# Design review: a minibinder for a RusA family endodeoxyribonuclease

The target is a RusA family crossover junction endodeoxyribonuclease from Caulobacteraceae: MTTTTSKSANALSAVLPFDPVPSPRPRVAVRGKFPTVYMPTDYMDWKKAVAAYVQDAGLSAPEGLFEAPVALDLVCHVERPKTSKLLYPKPDADNYAKSVMDAFNDSGRLWKDDCQVHDLRVRKRWAEGEPGVSFTLTYET

The starting binder has 67 residues: MANPSDPEGFGLTVSRKDGKLYIILSYKGKPILEAVFNAYSREDKREYYRTAYELHQLVPKLRKLAQ

Predicted complex (target, then binder):
Amino acid sequence: MTTTTSKSANALSAVLPFDPVPSPRPRVAVRGKFPTVYMPTDYMDWKKAVAAYVQDAGLSAPEGLFEAPVALDLVCHVERPKTSKLLYPKPDADNYAKSVMDAFNDSGRLWKDDCQVHDLRVRKRWAEGEPGVSFTLTYET
Amino acid sequence: MANPSDPEGFGLTVSRKDGKLYIILSYKGKPILEAVFNAYSREDKREYYRTAYELHQLVPKLRKLAQ
């Protein structure tokens, strides 16, 4: 467990205490002859919870920097299944990044729009302790 | 803008420790409700995400009703 937050004038570091979840493929369902595109319920619940956490934890862009260019650095600490012999989590790293960016977008606190992210780094690895997402946002001043 | 905490009112925190997921609702800095979930159960994690969001939506309403 960790709720550590580090802040400076133009940077913010914290840990999301949620299992990393890769962005899934959209699903299609036919309802009354009309196709509907949707995301899985489990993913939507996860995204909503992460966005709410950002708001409740008081994580926000520094004063005056909500629309500034920002660099995002992510480390996804993934729970290792007991049966897995892989040296790394199987889901693609960019899908993990997309899910976090979508949740940050929904939070409405860290940036106006994720197009502001001009520099993105994402790493995935088996968690050595509790699973979670470590991140650093660095805003241009 | 959302205020991140209210030491004189309701607060909501989430944490993970020793294979458990915790959601704690506090009032004036004291825990009044604790929800605990098994971090290694897919079903419990689903309920944890849902519960965290539902409580998040409730807290602003509680803050208005208190004081």

The target site includes a helix face running from Asp42 to Asp56 and nearby loops carrying Phe18, Asp19, Glu79 and Pro131. All structures and binding outcomes here are computed, not measured. Each candidate applies swaps to the running best, initially the starting binder, which the model cannot place reliably on the target.

## Ala2 to Lys, Tyr40 to Asp

Both swaps fall in binder loops, with no dependable contacts to compare. The candidate is a poorer predicted binder. It too lacks a settled position, so contacts offer no explanation.

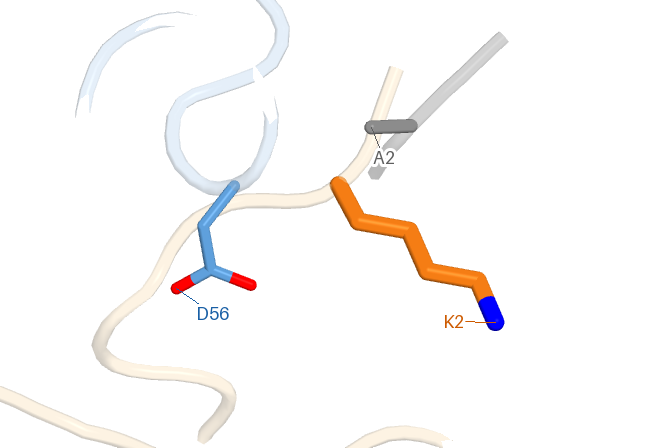
Ala2 to Lys near target Asp56, with the old binder overlaid on the new pose; old side chains are gray, new ones orange and target residues blue. These views use one predicted model apiece and draw its polar contacts as dashes; the description keeps to bonds found in a majority of the models.

## Pro4 to Glu, Tyr40 to Phe, His56 to Phe

Two loop residues and the helix residue His56 change, none with known partners. Predicted binding is about the same. The binding position remains uncertain, and the start stays the running best.

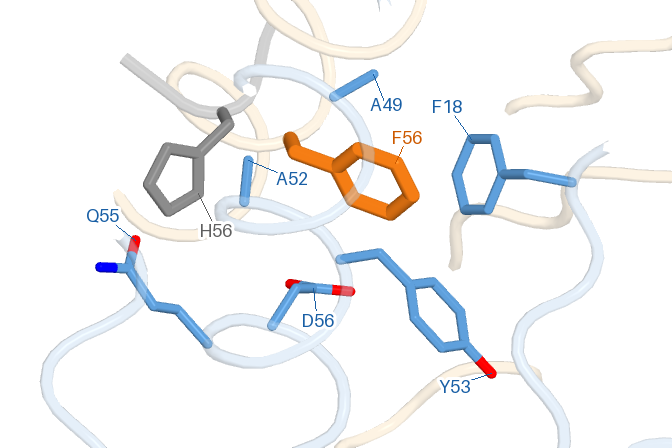
His56 to Phe among target Phe18, Ala52, Tyr53 and Asp56.

## Ala52 to Leu, Tyr53 to Phe, His56 to Phe

Three binder helix residues without established contacts become more hydrophobic. The modelled interface improves greatly, making this the running best.

Binder Leu52 now rests on target Phe18, binder Phe53 on target Lys48 and Ala52, and binder Phe56 on target Ala52, Tyr53 and Asp56. Together they probably bury a continuous nonpolar patch. No swap is isolated, and Phe56 did not suffice in the previous candidate.

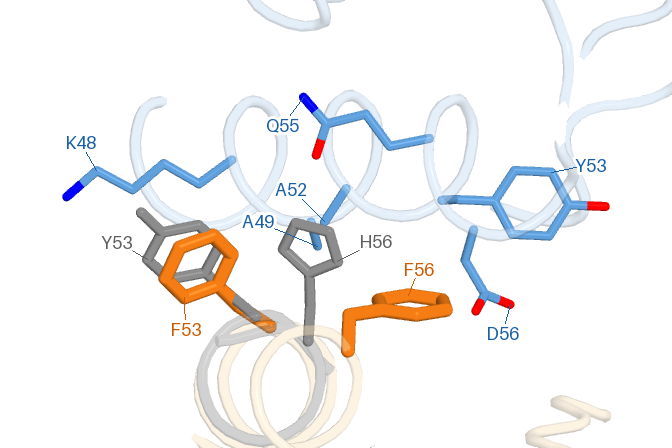
His56 to Phe and Tyr53 to Phe, with target Lys48, Ala52, Tyr53 and Asp56.

## Glu43 to Lys

This swap reverses a charge on the binder helix, where Glu43 has no lasting target contact. Predicted binding is essentially unchanged, and the swap is left behind. Lys43 finds no partner either, which likely explains the indifference.

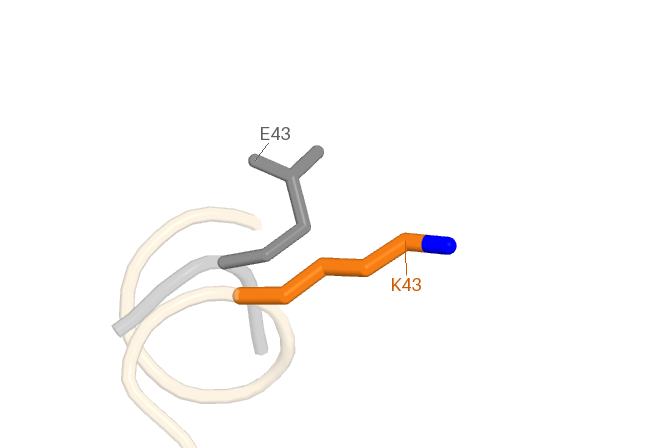
Glu43 to Lys, with no target residue near enough to draw.

## Phe56 to Trp, Arg63 to Gln

Binder Phe56 lies against target Ala52, Tyr53 and Asp56, and binder Arg63 forms a salt bridge with that aspartate. The candidate is far less likely to bind, by the model. No reliable pose remains; the larger ring, the lost charge or both could be responsible.

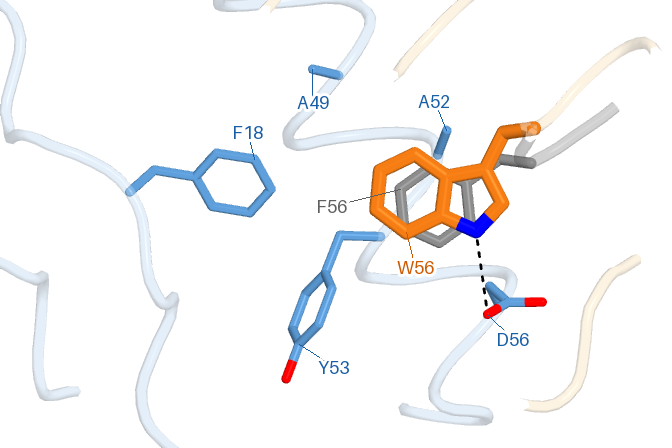
Phe56 to Trp beside target Phe18, Ala52, Tyr53 and Asp56.

## Gln57 to Met, Val59 to Arg

On the binder helix, Gln57 only grazes target Ala52, and Val59 grazes target Asp56. The modelled interface deteriorates sharply. The binder loses its defined placement, which such light contacts do not explain.

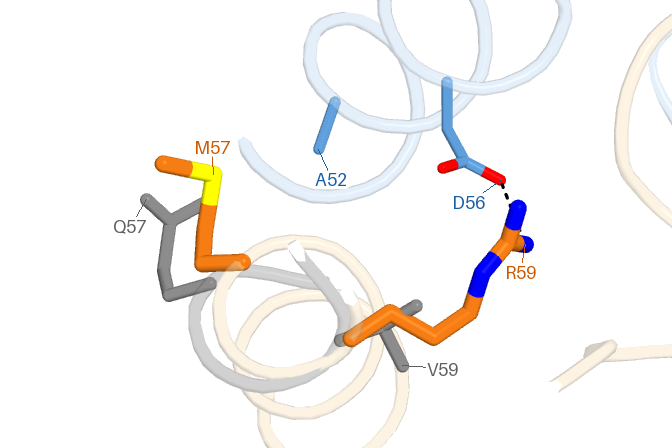
Val59 to Arg and Gln57 to Met near target Ala52 and Asp56.

## Leu12 to Val, Ala35 to Leu

These residues, on the binder's first and third strands, make no consistent target contact. The candidate is predicted to bind more tightly, and both swaps carry forward. Val12 just brushes target Asp56 and Leu35 gains no partner, so the benefit may come from packing within the binder.

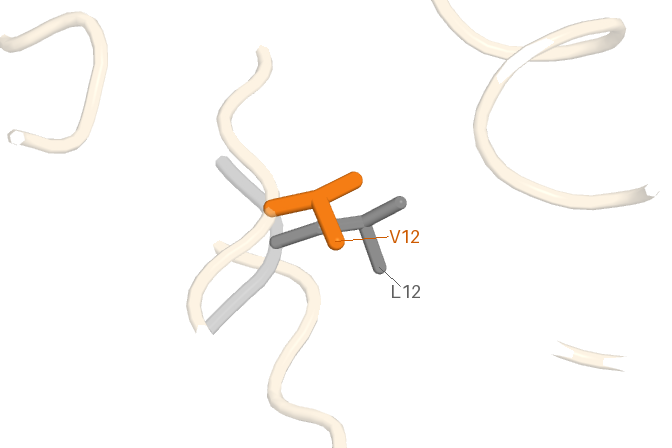
Leu12 to Val, with no target residue within drawing range.

## Ala2 to Tyr, Val12 to Tyr, Arg63 to Lys

Binder Ala2 skims target Met1 and Thr3, while binder Val12 brushes target Asp56 and binder Arg63 pairs with it. The result is a much poorer predicted binder, with no trustworthy pose. Either tyrosine may be too bulky, or lysine may fail to reproduce arginine's bridging geometry despite keeping the charge.

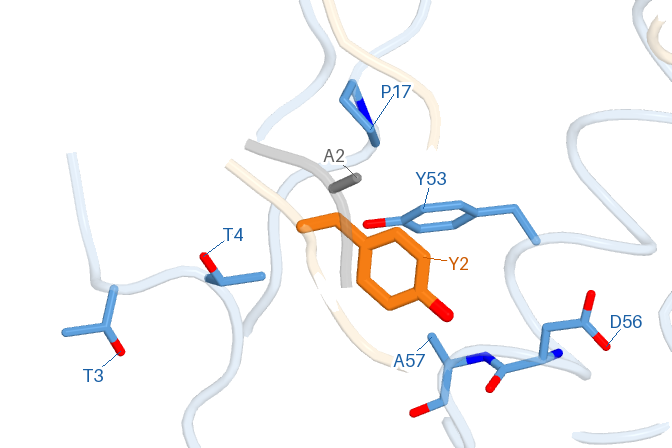
Ala2 to Tyr among target Thr3, Pro17, Tyr53 and Asp56.

## Asn3 to Tyr, Tyr40 to Phe, Leu52 to Phe

In the binder, Asn3 lightly touches target Ala57, Tyr40 packs against and hydrogen-bonds to target Glu79, and Leu52 meets target Phe18. This candidate is predicted to bind more weakly.

Binder Tyr3 also grazes target Asp56, and binder Phe52 adds target Ala49, Ala52 and Tyr53, but binder Phe53 loses target Ala52. Binder Phe40 keeps its packing without the hydrogen bond, and binder Arg16 trades target Glu79 for Glu130. The missing hydroxyl or the shifted packing may outweigh the gains.

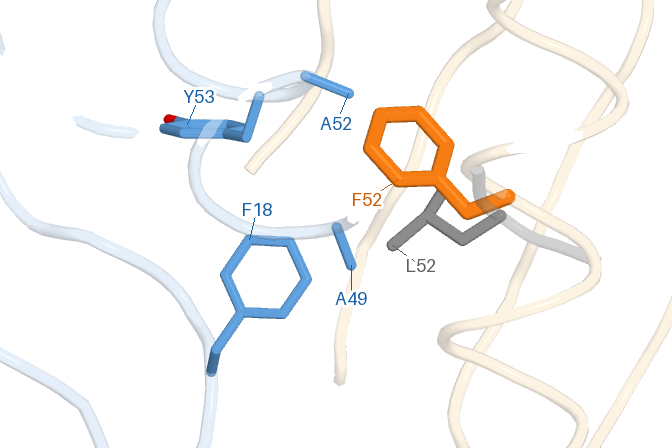
Leu52 to Phe with target Phe18, Ala49, Ala52 and Tyr53.

## Ala2 to Leu, Arg16 to Leu

Binder Ala2 skims the target's N-terminus; Arg16, on the binder's first strand, forms salt bridges with target Asp19 and Glu79 and lies against Pro131. The modelled interface deteriorates severely.

Leu2 has no steady partner and Leu16 keeps only target Pro131. Binder Tyr40 moves its packing from target Glu79 to Lys82, and binder Lys45 loses its bridge to target Asp19. Leucine probably suits this acidic patch poorly, though the two swaps are not separated.

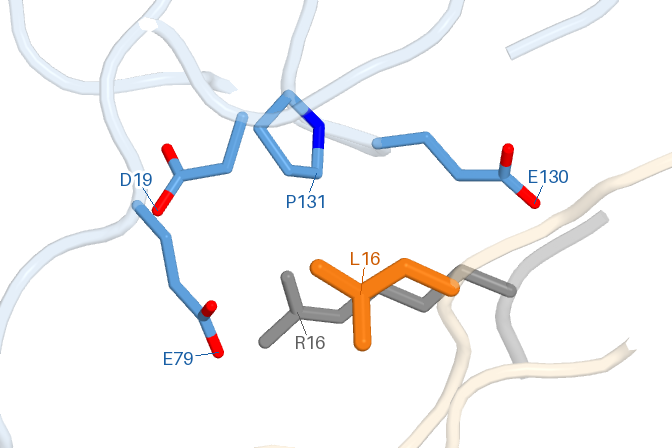
Arg16 to Leu near target Asp19, Glu79, Glu130 and Pro131.

## Asn3 to Ser, Pro7 to Ser

In the binder's opening loop, Asn3 brushes target Ala57 and Pro7 has no regular partner. The modelled interface holds level, and neither swap is kept. The serines repeat that pattern, suggesting these side chains contribute little.

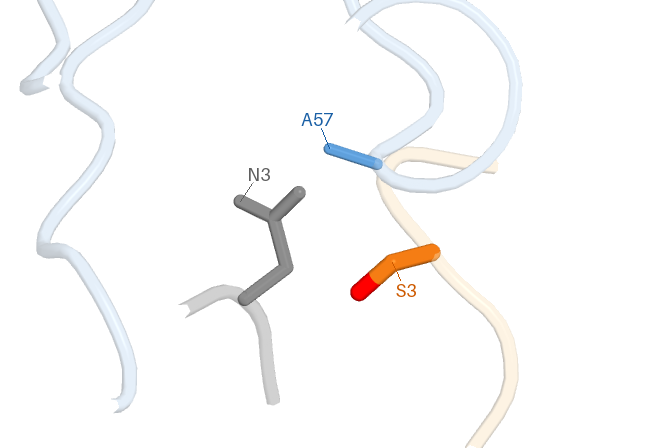
Asn3 to Ser near target Ala57, with the old binder overlaid on the new pose.

## Arg16 to Trp

Binder Arg16, which bridges target Asp19 and Glu79 and touches Pro131, changes alone. The candidate is more likely to bind, by the model, and becomes the running best.

Trp16 packs against all three residues, although the arginine's salt bridges disappear, as does the one from binder Lys45 to target Asp19. A broad, flat ring may gain more by covering this patch than arginine does by pairing charges in competition with water.

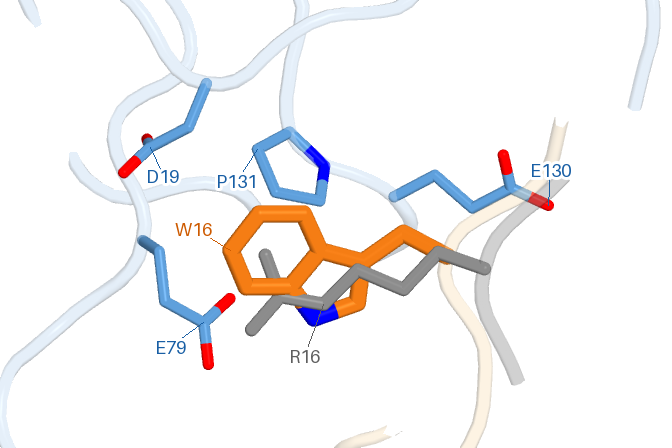
Arg16 to Trp beside target Asp19, Glu79, Glu130 and Pro131.

## Tyr40 to Asp, Arg50 to Phe, Phe53 to Met

Binder Tyr40 contacts target Glu79 and Lys82, binder Arg50 bridges target Asp45, and binder Phe53 covers target Lys48 and Ala52. Predicted binding is far weaker, with no stable placement. An acid near target Glu79, a removed salt bridge and a lost ring are all plausible causes.

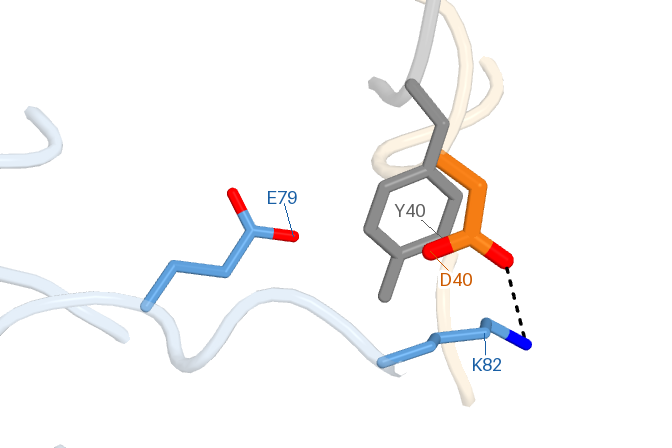
Tyr40 to Asp with target Glu79 and Lys82.

## Leu52 to Ala, Phe56 to Tyr, Gln57 to Pro

Binder Leu52 and Phe56 sit against target Phe18 and the target helix respectively, while binder Gln57 grazes target Ala52. The model finds this candidate much less likely to bind and cannot dock it convincingly. Alanine removes packing surface, tyrosine adds a hydroxyl and proline can disrupt a helix; any could contribute.

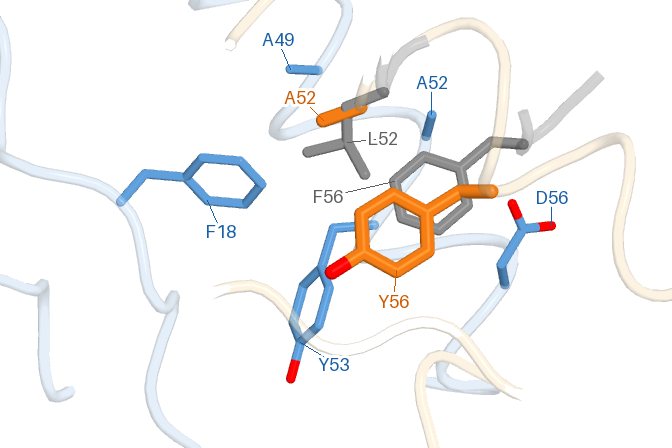
Phe56 to Tyr and Leu52 to Ala among target Phe18, Ala52, Tyr53 and Asp56.

## Trp16 to His, Pro60 to Lys

Binder Trp16 covers target Asp19, Glu79 and Pro131; Pro60, in the binder helix, has no persistent target contact. The pair gives a better predicted binder and the new running best.

His16 keeps those packing partners and adds a hydrogen bond to target Glu79, while Lys60 just reaches target Gln55. The gain may reflect the new bond, a more regular helix without proline, or both.

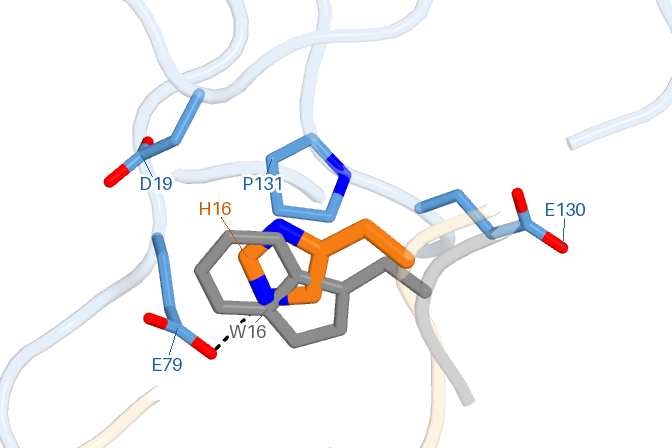
Trp16 to His with target Asp19, Glu79, Glu130 and Pro131.

## Val14 to Ala, Phe56 to Met

From the binder's first strand, Val14 presses on target Pro17 and Phe18, while binder Phe56 meets target Ala52, Tyr53 and Asp56. The modelled interface deteriorates greatly, leaving no clear pose. Shortening the valine and replacing the flat ring with a flexible chain may each loosen the packing.

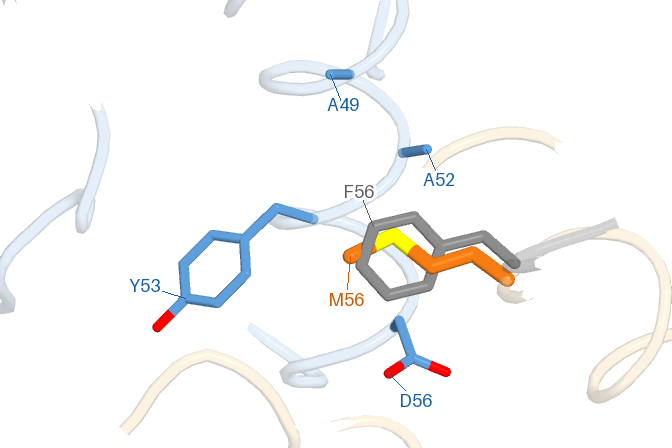
Phe56 to Met near target Ala49, Ala52, Tyr53 and Asp56.

## His16 to Arg, Ile32 to Phe

Binder His16 covers the acidic patch and hydrogen-bonds to target Glu79; Ile32, on the binder's third strand, has no steady target partner. The candidate is a poorer predicted binder.

Arg16 restores the salt bridges to target Asp19 and Glu79, but binder Tyr40 loses target Lys82. This fits a preference for a ring at position 16, although Phe32, still without a partner, could act through the fold.

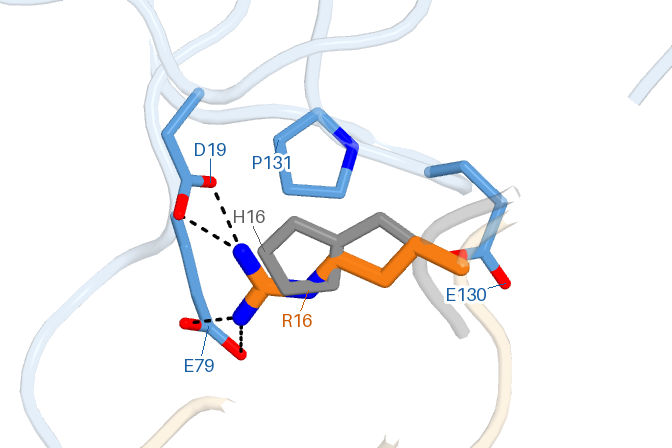
His16 to Arg among target Asp19, Glu79, Glu130 and Pro131.

## Phe53 to Tyr, Phe56 to Asp

These binder rings together cover target Lys48, Ala52, Tyr53 and Asp56. The candidate is predicted to bind far more weakly.

Binder Tyr53 retains only target Lys48, and the new aspartate sits close to the target's own Asp56. Binder Met1 gains contacts, but binder Arg50 and Arg63 lose their salt bridges. Charge repulsion and lost nonpolar packing are the likely causes.

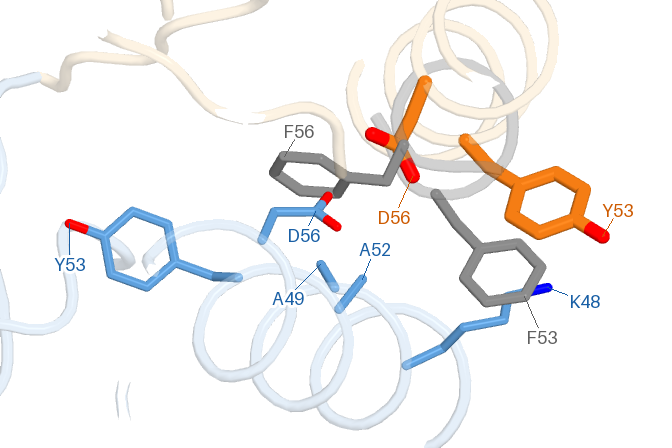
Phe56 to Asp and Phe53 to Tyr, with target Lys48, Ala52, Tyr53 and Asp56.

## Phe56 to His, Lys60 to Arg

Binder Phe56 rests on the target helix, where binder Lys60 brushes target Gln55. By the model, binding becomes much less likely, and the pose is unresolved. The more polar histidine seems a likelier cause than the conservative arginine swap, but neither is tested alone.

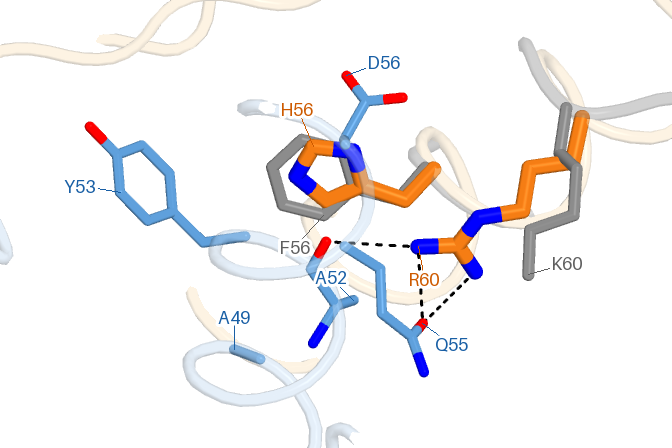
Phe56 to His and Lys60 to Arg near target Ala52, Tyr53, Gln55 and Asp56.

## What the predictions favor

The best design overall is the candidate that introduces Trp16 to His and Pro60 to Lys, retaining Val12, Leu35, Leu52, Phe53 and Phe56: MANPSDPEGFGVTVSHKDGKLYIILSYKGKPILELVFNAYSREDKREYYRTLFELFQLVKKLRKLAQ

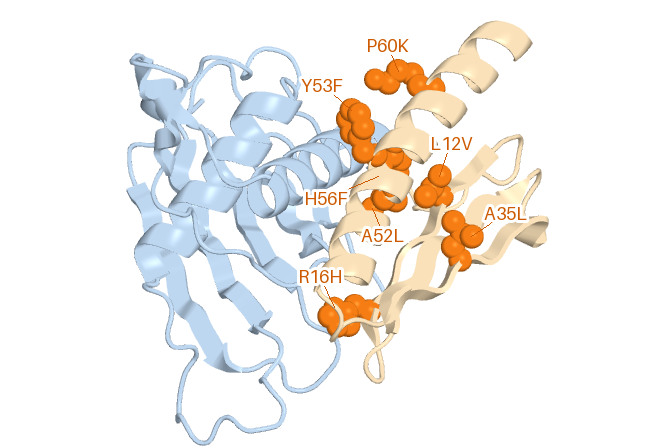
The final complex, with the target pale blue, the binder pale orange and side chains that differ from the start as orange spheres.

The predictions favor a hydrophobic face on the binder helix, with leucine at 52 and phenylalanine at 53 and 56, against target Phe18 and the target helix. Binder Val14 and Tyr49 also pack around target Phe18, and binder Met1 meets target Thr5, Gly58 and Leu59. Binder arginines flank this center: 42 and 46 pair with target Asp42, 50 with target Asp45, and 63 with target Asp56.

Near target Glu79, the model prefers rings able to donate a hydrogen bond: histidine or tryptophan at binder position 16, and probably tyrosine at 40.

The predictions argue against replacing binder Phe56 or Arg63, shrinking the side chains at 14 or 52, placing leucine at 16, or setting acids opposite target Asp56 or Glu79. These cautions all rest on combined swaps, with the most consistent evidence for keeping Phe56.